# Designing a minibinder against a DUF305 domain-containing protein

The target is a DUF305 domain-containing protein from Pseudomonadota.

Target sequence: MTKTKTLIATALIASVGGWGAMTLASSHDGHGNHGQIDHGAMHGADHGAQGDIPADASPSTRAYMEANEAMHTGMAIEFTGDADVDFAKGMIPHHEGAIAMAQIVLQHGEDPETRALAMEIIAAQESEIAFLRDWLAARGH

Starting minibinder: DDDDAADDRRLAIQIGTFERLLELIRENLRDLKAKGKSKGKIDKAKRLAAKLAAKAGRKLVAFIRWYRRRRAQ

Predicted structure:
């Protein structure tokens, strides 16, 4: 609860424009590594059925193509015919793909505006995934 | 009480979203400095971070006010 009170106080300070005068309270070891996405969907063998990545693709191009392939694979769900359940099941991997692409921008991109948007996407879509997983669990899925 | 539990989970998610955003902001500024980006890019990133944190902070404060009103009912 102390961490929660600190975050609430930080939100109050930030909401009145006090962010720039404030040191972030959390230490650098409070995160699980910023690339701590489970890369299971992305590290399959990279030729074969999915591969047409150019041999000389830049690191960012390769990362985007791999993220896109993983997203496509994850979204290949078996539809139940329940539009709400199918939405939830399909949107989780879609969001995971969007988060992966936003993380690639943070690793390789240089523009402050796209990086700011990427951070907003990650935080929001992680929250939406948490909601969708909770919603599915409540329905026995 | 089931409604209370759902509201508690929603609050936890909103707090976690704000915490995650602050982590991403810190990592972004650290990374730009480590990559030797220009002072102009770093200064712009700081201004965008302040705007983003303020926006997220206002959303969390508004949600806490909503949450408190529901508990008072």
């Amino acid at each position: 609860m102390t961490k929660t009170k600190t975050l609430i106080a930080t939100a109050l300070i930030a909401s009145v424009g006090g962010w720039g005068a404030m040191t972030l309270a959390s230490s650098h070891d409070g995160h699980g590594n910023h690339g701590q996405i489970d890369h299971g969907a992305m590290h399959g063998a990279d030729h074969g059925a999915q591969g047409d990545i150019p041999a000389d693709a830049s690191p960012s191009t390769r990362a985007y193509m791999e993220a896109n392939e993983a997203m496509h694979t994850g979204m290949a769900i078996e539809f139940t015919g329940d539009a709400d359940v199918d939405f939830a099941k399909g949107m989780i991997p879609h969001h995971e793909g969007a988060i992966a692409m936003a993380q690639i921008v943070l690793q390789h991109g240089e523009d402050p505006e796209t990086r700011a948007l990427a951070m907003e996407i990650i935080a929001a879509q992680e929250s939406e995934i948490a909601f969708l997983r909770d919603w599915l669990a409540a329905r026995g899925h | 009480d089931d409604d209370d539990a759902a509201d508690d989970r929603r609050l936890a998610i909103q707090i976690g979203t704000f915490e995650r955003l602050l982590e991403l902001i810190r990592e972004n500024l650290r990374d730009l400095k480590a990559k030797g980006k220009s002072k102009g890019k770093i200064d712009k990133a700081k201004r965008l971070a302040a705007k983003l944190a303020a926006k997220a902070g206002r959303k969390l404060v508004a949600f806490i006010r909503w949450y408190r009103r529901r508990r008072a009912q």

Every structure and binding change described here is a computer prediction, not a measurement.

## The target's surface from P112 to R115

Q: In the binder's second helix, K44 packs against target P112 and E113 and forms a salt bridge with E113. What does K44H do?

A: The variant comes out behind in the prediction. Histidine still touches P112 but loses E113, and the nearby bridge from binder K41 to target E110 also disappears. Shorter and mostly uncharged, histidine is probably a poor replacement for lysine on this acidic patch. The starting sequence remains the working design.

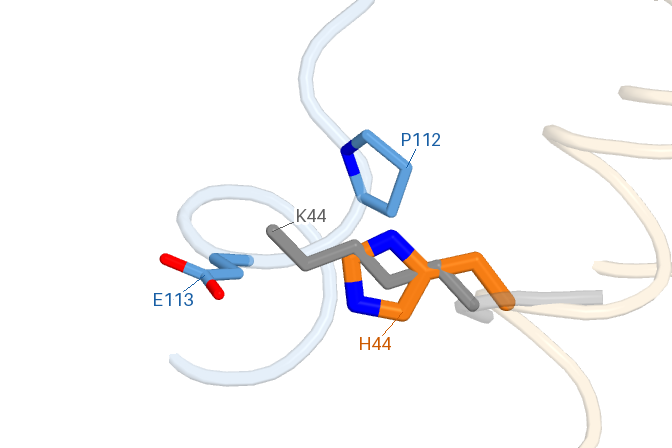
K44H beside target P112 and E113, with the old side chain in gray, the new one in orange and target residues in blue. Only one of the repeated predictions is pictured each time, with dashes for its possible hydrogen bonds; the text follows the consensus of the predictions, so the two can differ.

Q: L32, in the binder's first helix, rests against target R115. How does L32M fare?

A: It is predicted to be damaging, and leucine stays. Methionine only grazes R115, and binder K37 stops packing against target E110. In this setting, the more flexible side chain seems to settle less well against the arginine.

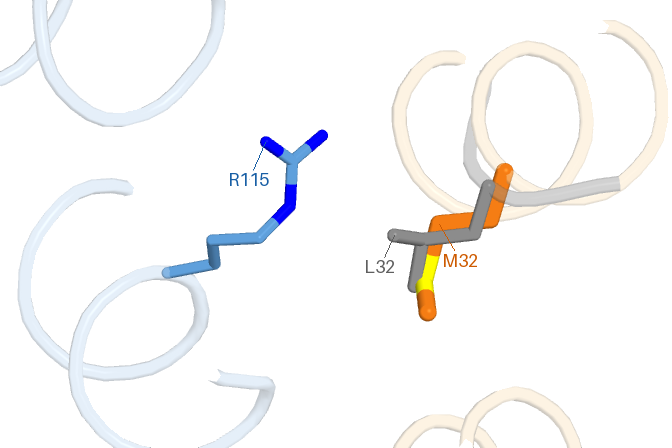
L32M and target R115.

Q: The neighboring binder residue, D31, makes a salt bridge with the same arginine. What happens with D31Y?

A: Predicted binding is about unchanged, so the substitution is not kept. Tyrosine packs against R115, while binder L32 loses its contact there and several other packing contacts rearrange. An aromatic ring can lie along an arginine side chain, which may make up for the lost charge pair.

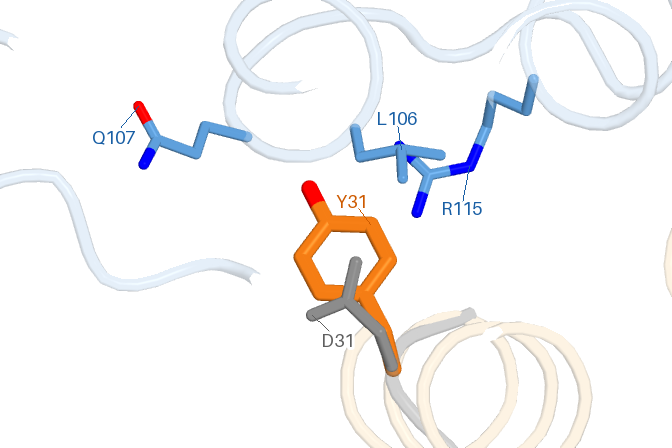
D31Y with target L106, Q107 and R115.

## Along the binder's first helix

Q: Binder R26 packs against target L24 and hydrogen-bonds to the backbone of target S27. Can R26H take over that role?

A: This substitution is expected to hurt, and R26 is retained. Histidine finds no lasting partner and the binder shifts. Binder F18 loses its packing on target T10 and A11, and binder E19 loses its salt bridge to target K3. The cost may lie in this wider displacement as much as in the arginine's own contacts.

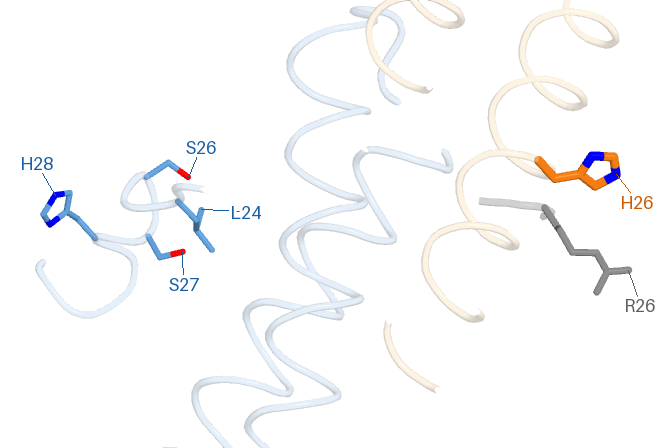
R26H near target L24, S26, S27 and H28.

Q: Binder L21 lies against target M119 and A123. What comes of changing its shape with L21I?

A: The variant comes out ahead in the prediction and becomes the working design. Isoleucine keeps the contact with A123 but not M119. Elsewhere, binder F18 gains target L7 and binder L22 loses target L24. Isoleucine branches closer to the backbone, which may seat the helix better against the small alanine, though the contacts alone do not explain the gain.

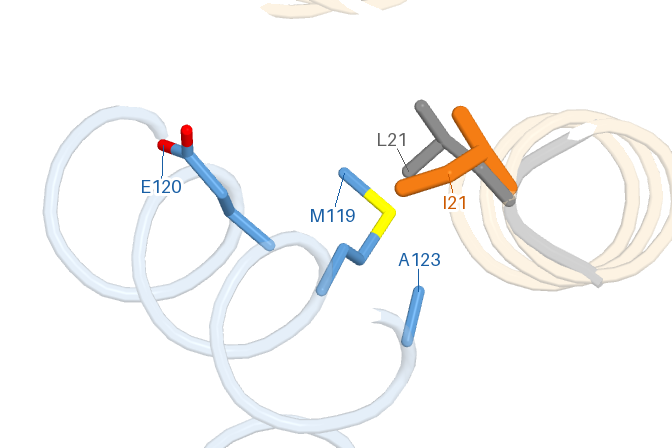
L21I with target M119, E120 and A123.

Q: With I21 in place, binder L32 still packs against target R115. What does L32M do in this background?

A: The substitution is now predicted to be tolerated, but without a gain it is not adopted. Methionine again makes only glancing contact with R115. Binder K35 no longer sits close to that arginine, and relief of this like-charge pairing might offset the weaker packing. However, the same separation occurred when L32M came out behind, so it cannot explain the difference.

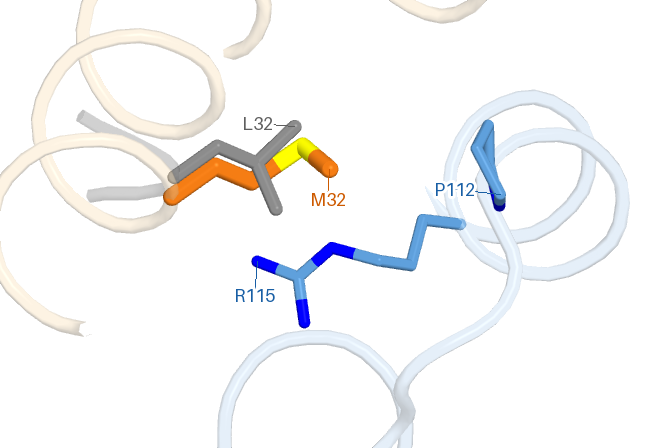
L32M beside target P112 and R115.

Q: Binder R20 packs against target A123 and E126 and forms a salt bridge with E126. What is the effect of R20S?

A: The prediction puts it behind the working design, which keeps its arginine. Serine hydrogen-bonds to E126, and binder I21 picks up target M119, but the salt bridge and the packing from position 20 are gone. A small polar group apparently cannot replace both arginine's charge and its long hydrocarbon stem.

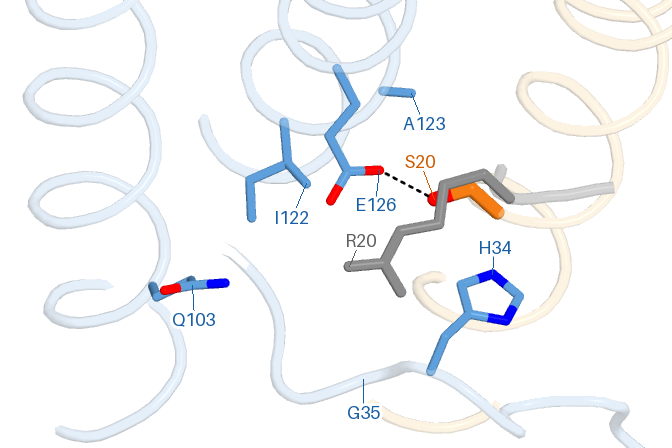
R20S with nearby target residues, including I122, A123 and E126.

Q: Near the start of the helix, binder R9 packs against target D134 and makes a salt bridge with it. How does R9Q compare?

A: R9Q is predicted to be damaging and is set aside. Glutamine forms a hydrogen bond to D134, and the binder's position shifts. As at position 20, a neutral hydrogen bond seems to be a weaker anchor than a charge pair.

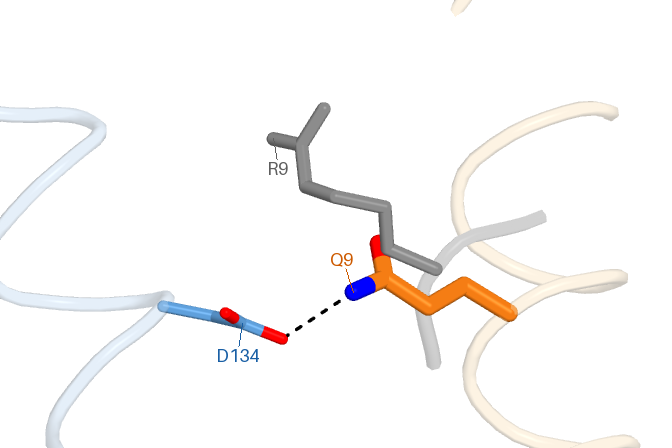
R9Q and target D134.

Q: In the working design, which carries L21I, binder R26 has no persistent contact with the target. What follows from R26K?

A: The prediction shows no real change, and arginine stays. Lysine merely brushes target D29. It preserves the positive charge and much of the length, which may be why it is tolerated where histidine was not. The comparison is imperfect, since histidine replaced an arginine that was touching the target.

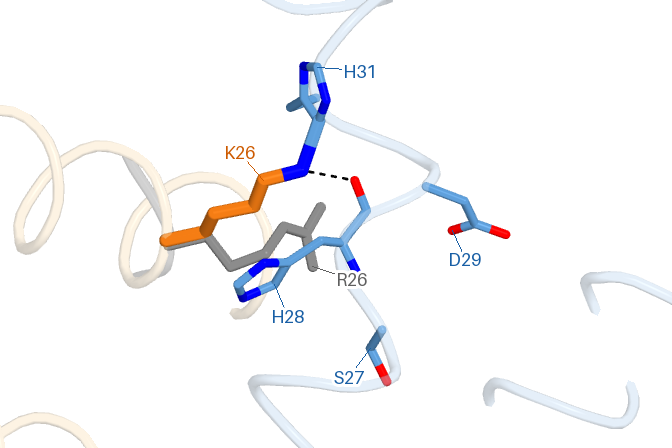
R26K near target S27, H28, D29 and H31.

Q: Binder I25 packs against target M119. What does its isomer do in I25L?

A: This variant comes out far behind in the prediction, so I25 is kept. Leucine touches both W19 and M119 of the target, but L52, on the binder's second helix, loses M119. A plausible reading is that leucine's different branching disturbs how the two helices fit around that methionine. An added contact need not mean a better fit.

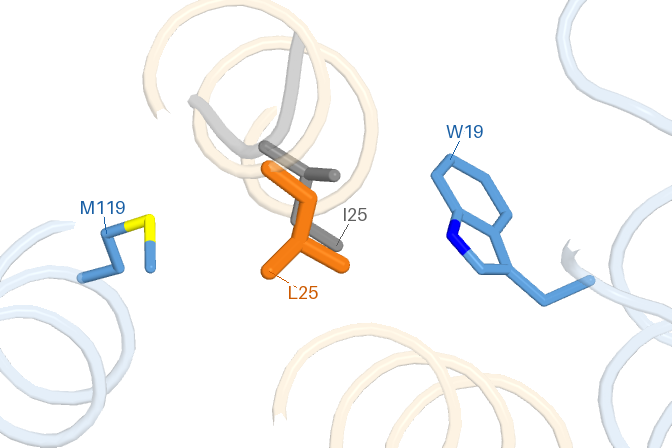
I25L with target W19 and M119.

Q: Binder R30 forms a salt bridge with target D29. What happens when R30I puts a hydrophobic side chain there?

A: It is predicted to be tolerated, with no advantage to carry forward. Isoleucine makes no consistent contact with the target, so the bridge to D29 appears to contribute little. D29 lies in a stretch rich in glycine and histidine that may be too flexible to provide a firm anchor.

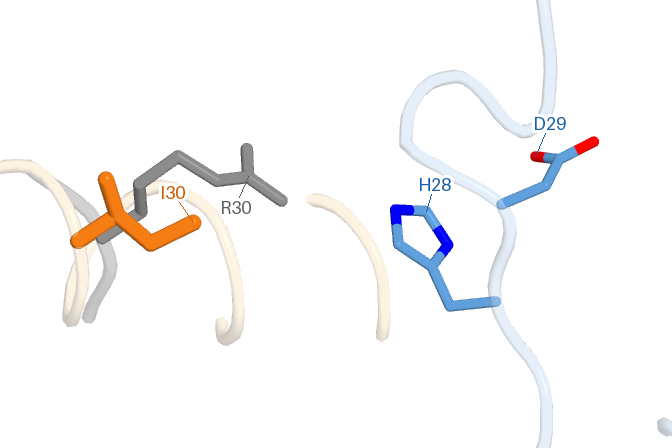
R30I near target H28 and D29.

## The binder's loop and the helices on either side

Q: K37, in the loop joining the binder's helices, packs against target E110 and forms a salt bridge with it. How does K37M turn out?

A: K37M is predicted to be advantageous and joins L21I in the working design. Methionine keeps the packing on E110 without the charge, while binder F18 moves its contact from target L7 to A14. Binder K41 also pairs with E110, so a second lysine may be unnecessary, and an uncharged chain of similar length may pack there more easily.

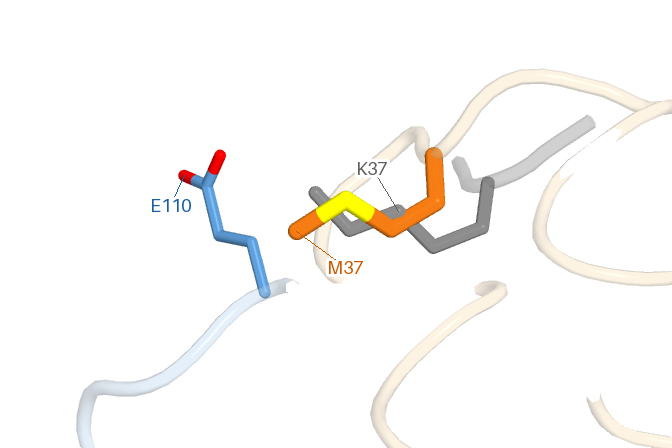
K37M and target E110.

Q: A49, in the binder's second helix, has no regular contact with the target. Does A49G make a difference?

A: The variant comes out about level in the prediction and is not taken up. Glycine makes no steady contact either, although the binder shifts and its T17 loses a hydrogen bond to target S127. Glycine tends to loosen helices, which could account for the movement.

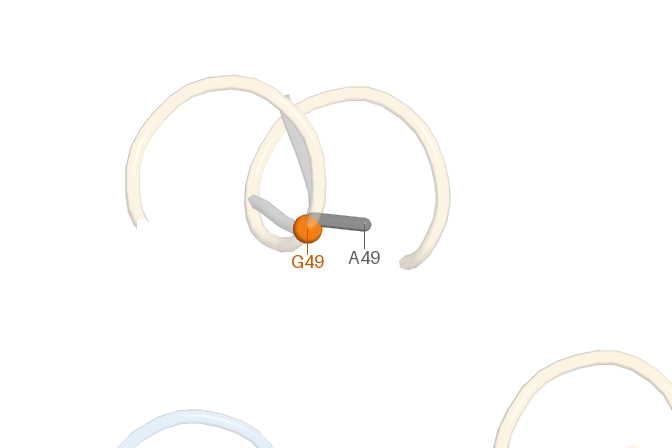
A49G, with the old binder laid onto the new pose and no target residue near enough to draw.

Q: On the first helix, binder E23 only skims target N33. What does reversing its charge with E23R do?

A: It is expected neither to help nor to hurt, and glutamate stays. Arginine finds no stable partner on the target. With so little contact from either side chain, charge at this position probably matters little to the interface.

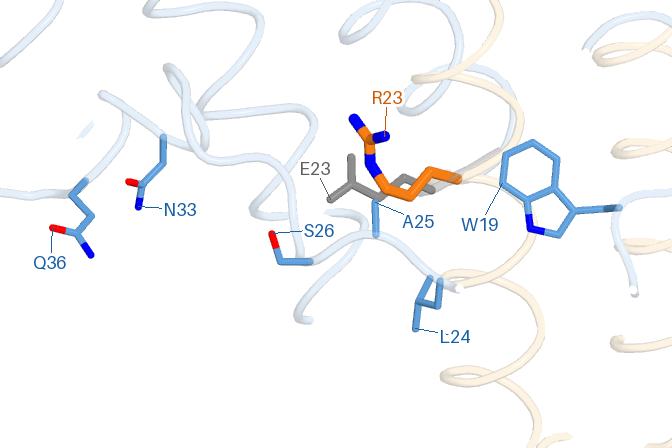
E23R with surrounding target residues, including W19, L24 and N33.

Q: Just past the loop, binder K41 forms a salt bridge with target E110 and packs against P112. What is the result of K41W?

A: The substitution is expected to hurt, so K41 remains. Tryptophan spreads over target E110, D111 and P112, but the salt bridge is lost and the binder shifts. Binder A50 and V61 gain packing on target W19 and A11, respectively, while binder T17 loses its hydrogen bond to S127. With M37 already in place, this swap removes the remaining lysine partner of E110, and a bulky ring probably cannot compensate on such an acidic surface.

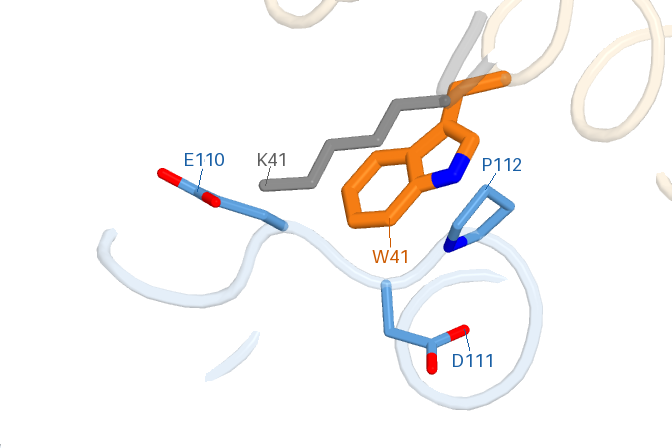
K41W with target E110, D111 and P112.

Q: The working design now carries L21I+K37M, and its L32 packs against target R115. What does L32M do here?

A: This time it comes out ahead in the prediction and is kept. The binder shifts, and methionine packs against R115, which it only grazed before. K37M is the only sequence difference from the previous attempt, so the altered loop may allow a position that suits methionine. The same substitution has been damaging, neutral and advantageous in the predictions, depending on its background.

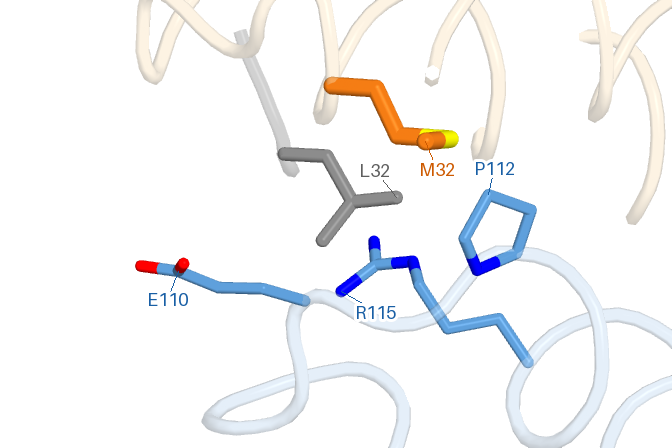
L32M with target E110, P112 and R115.

## The assembled interface

The best design carries L21I+L32M+K37M. It comes out far ahead of the starting sequence in the prediction, and its interface is modelled with confidence.

Final sequence: DDDDAADDRRLAIQIGTFERILELIRENLRDMKAKGMSKGKIDKAKRLAAKLAAKAGRKLVAFIRWYRRRRAQ

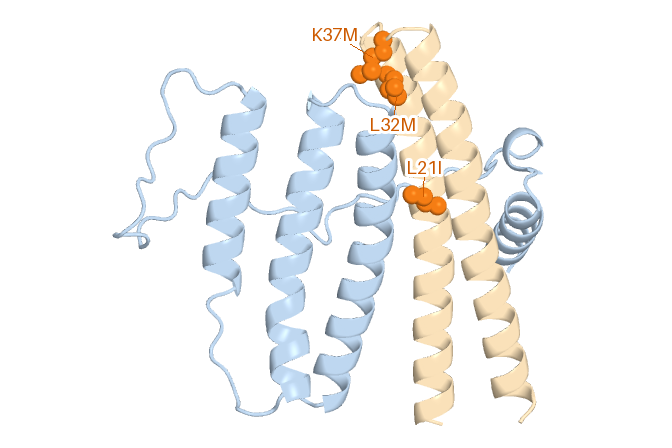
The whole final complex, with the target in pale blue, the binder in pale orange and the side chains that differ from the start as orange spheres.

## What this target wants from a binder

The predictions favor a closely fitted hydrophobic center around target W19, M119 and A123, covered by binder I21, L22, L24, I25, L52 and A53. Shape matters here: isoleucine is preferred to leucine at 21, and strongly so at 25. Binder I15, F18, L60, V61 and I64 extend the modelled packing along the target's helix from L7 to A14, although no variant changes them.

Around this center, the predictions favor long, positively charged side chains facing the target's acidic residues: binder R9 with D134, R20 with E126, K41 with E110 and K44 with E113. The neutral replacements tried at these positions all come out behind, even those that keep a hydrogen bond or add packing.

Near the binder's loop, methionine is favored at 37, and at 32 once I21 and M37 are present. Binder positions 23, 30, 31 and 49 tolerate the substitutions tried without a predicted gain, and 26 tolerates lysine. The changes to avoid are leucine at 25, histidine at 26 and loss of the positive charge at 9, 20, 41 or 44.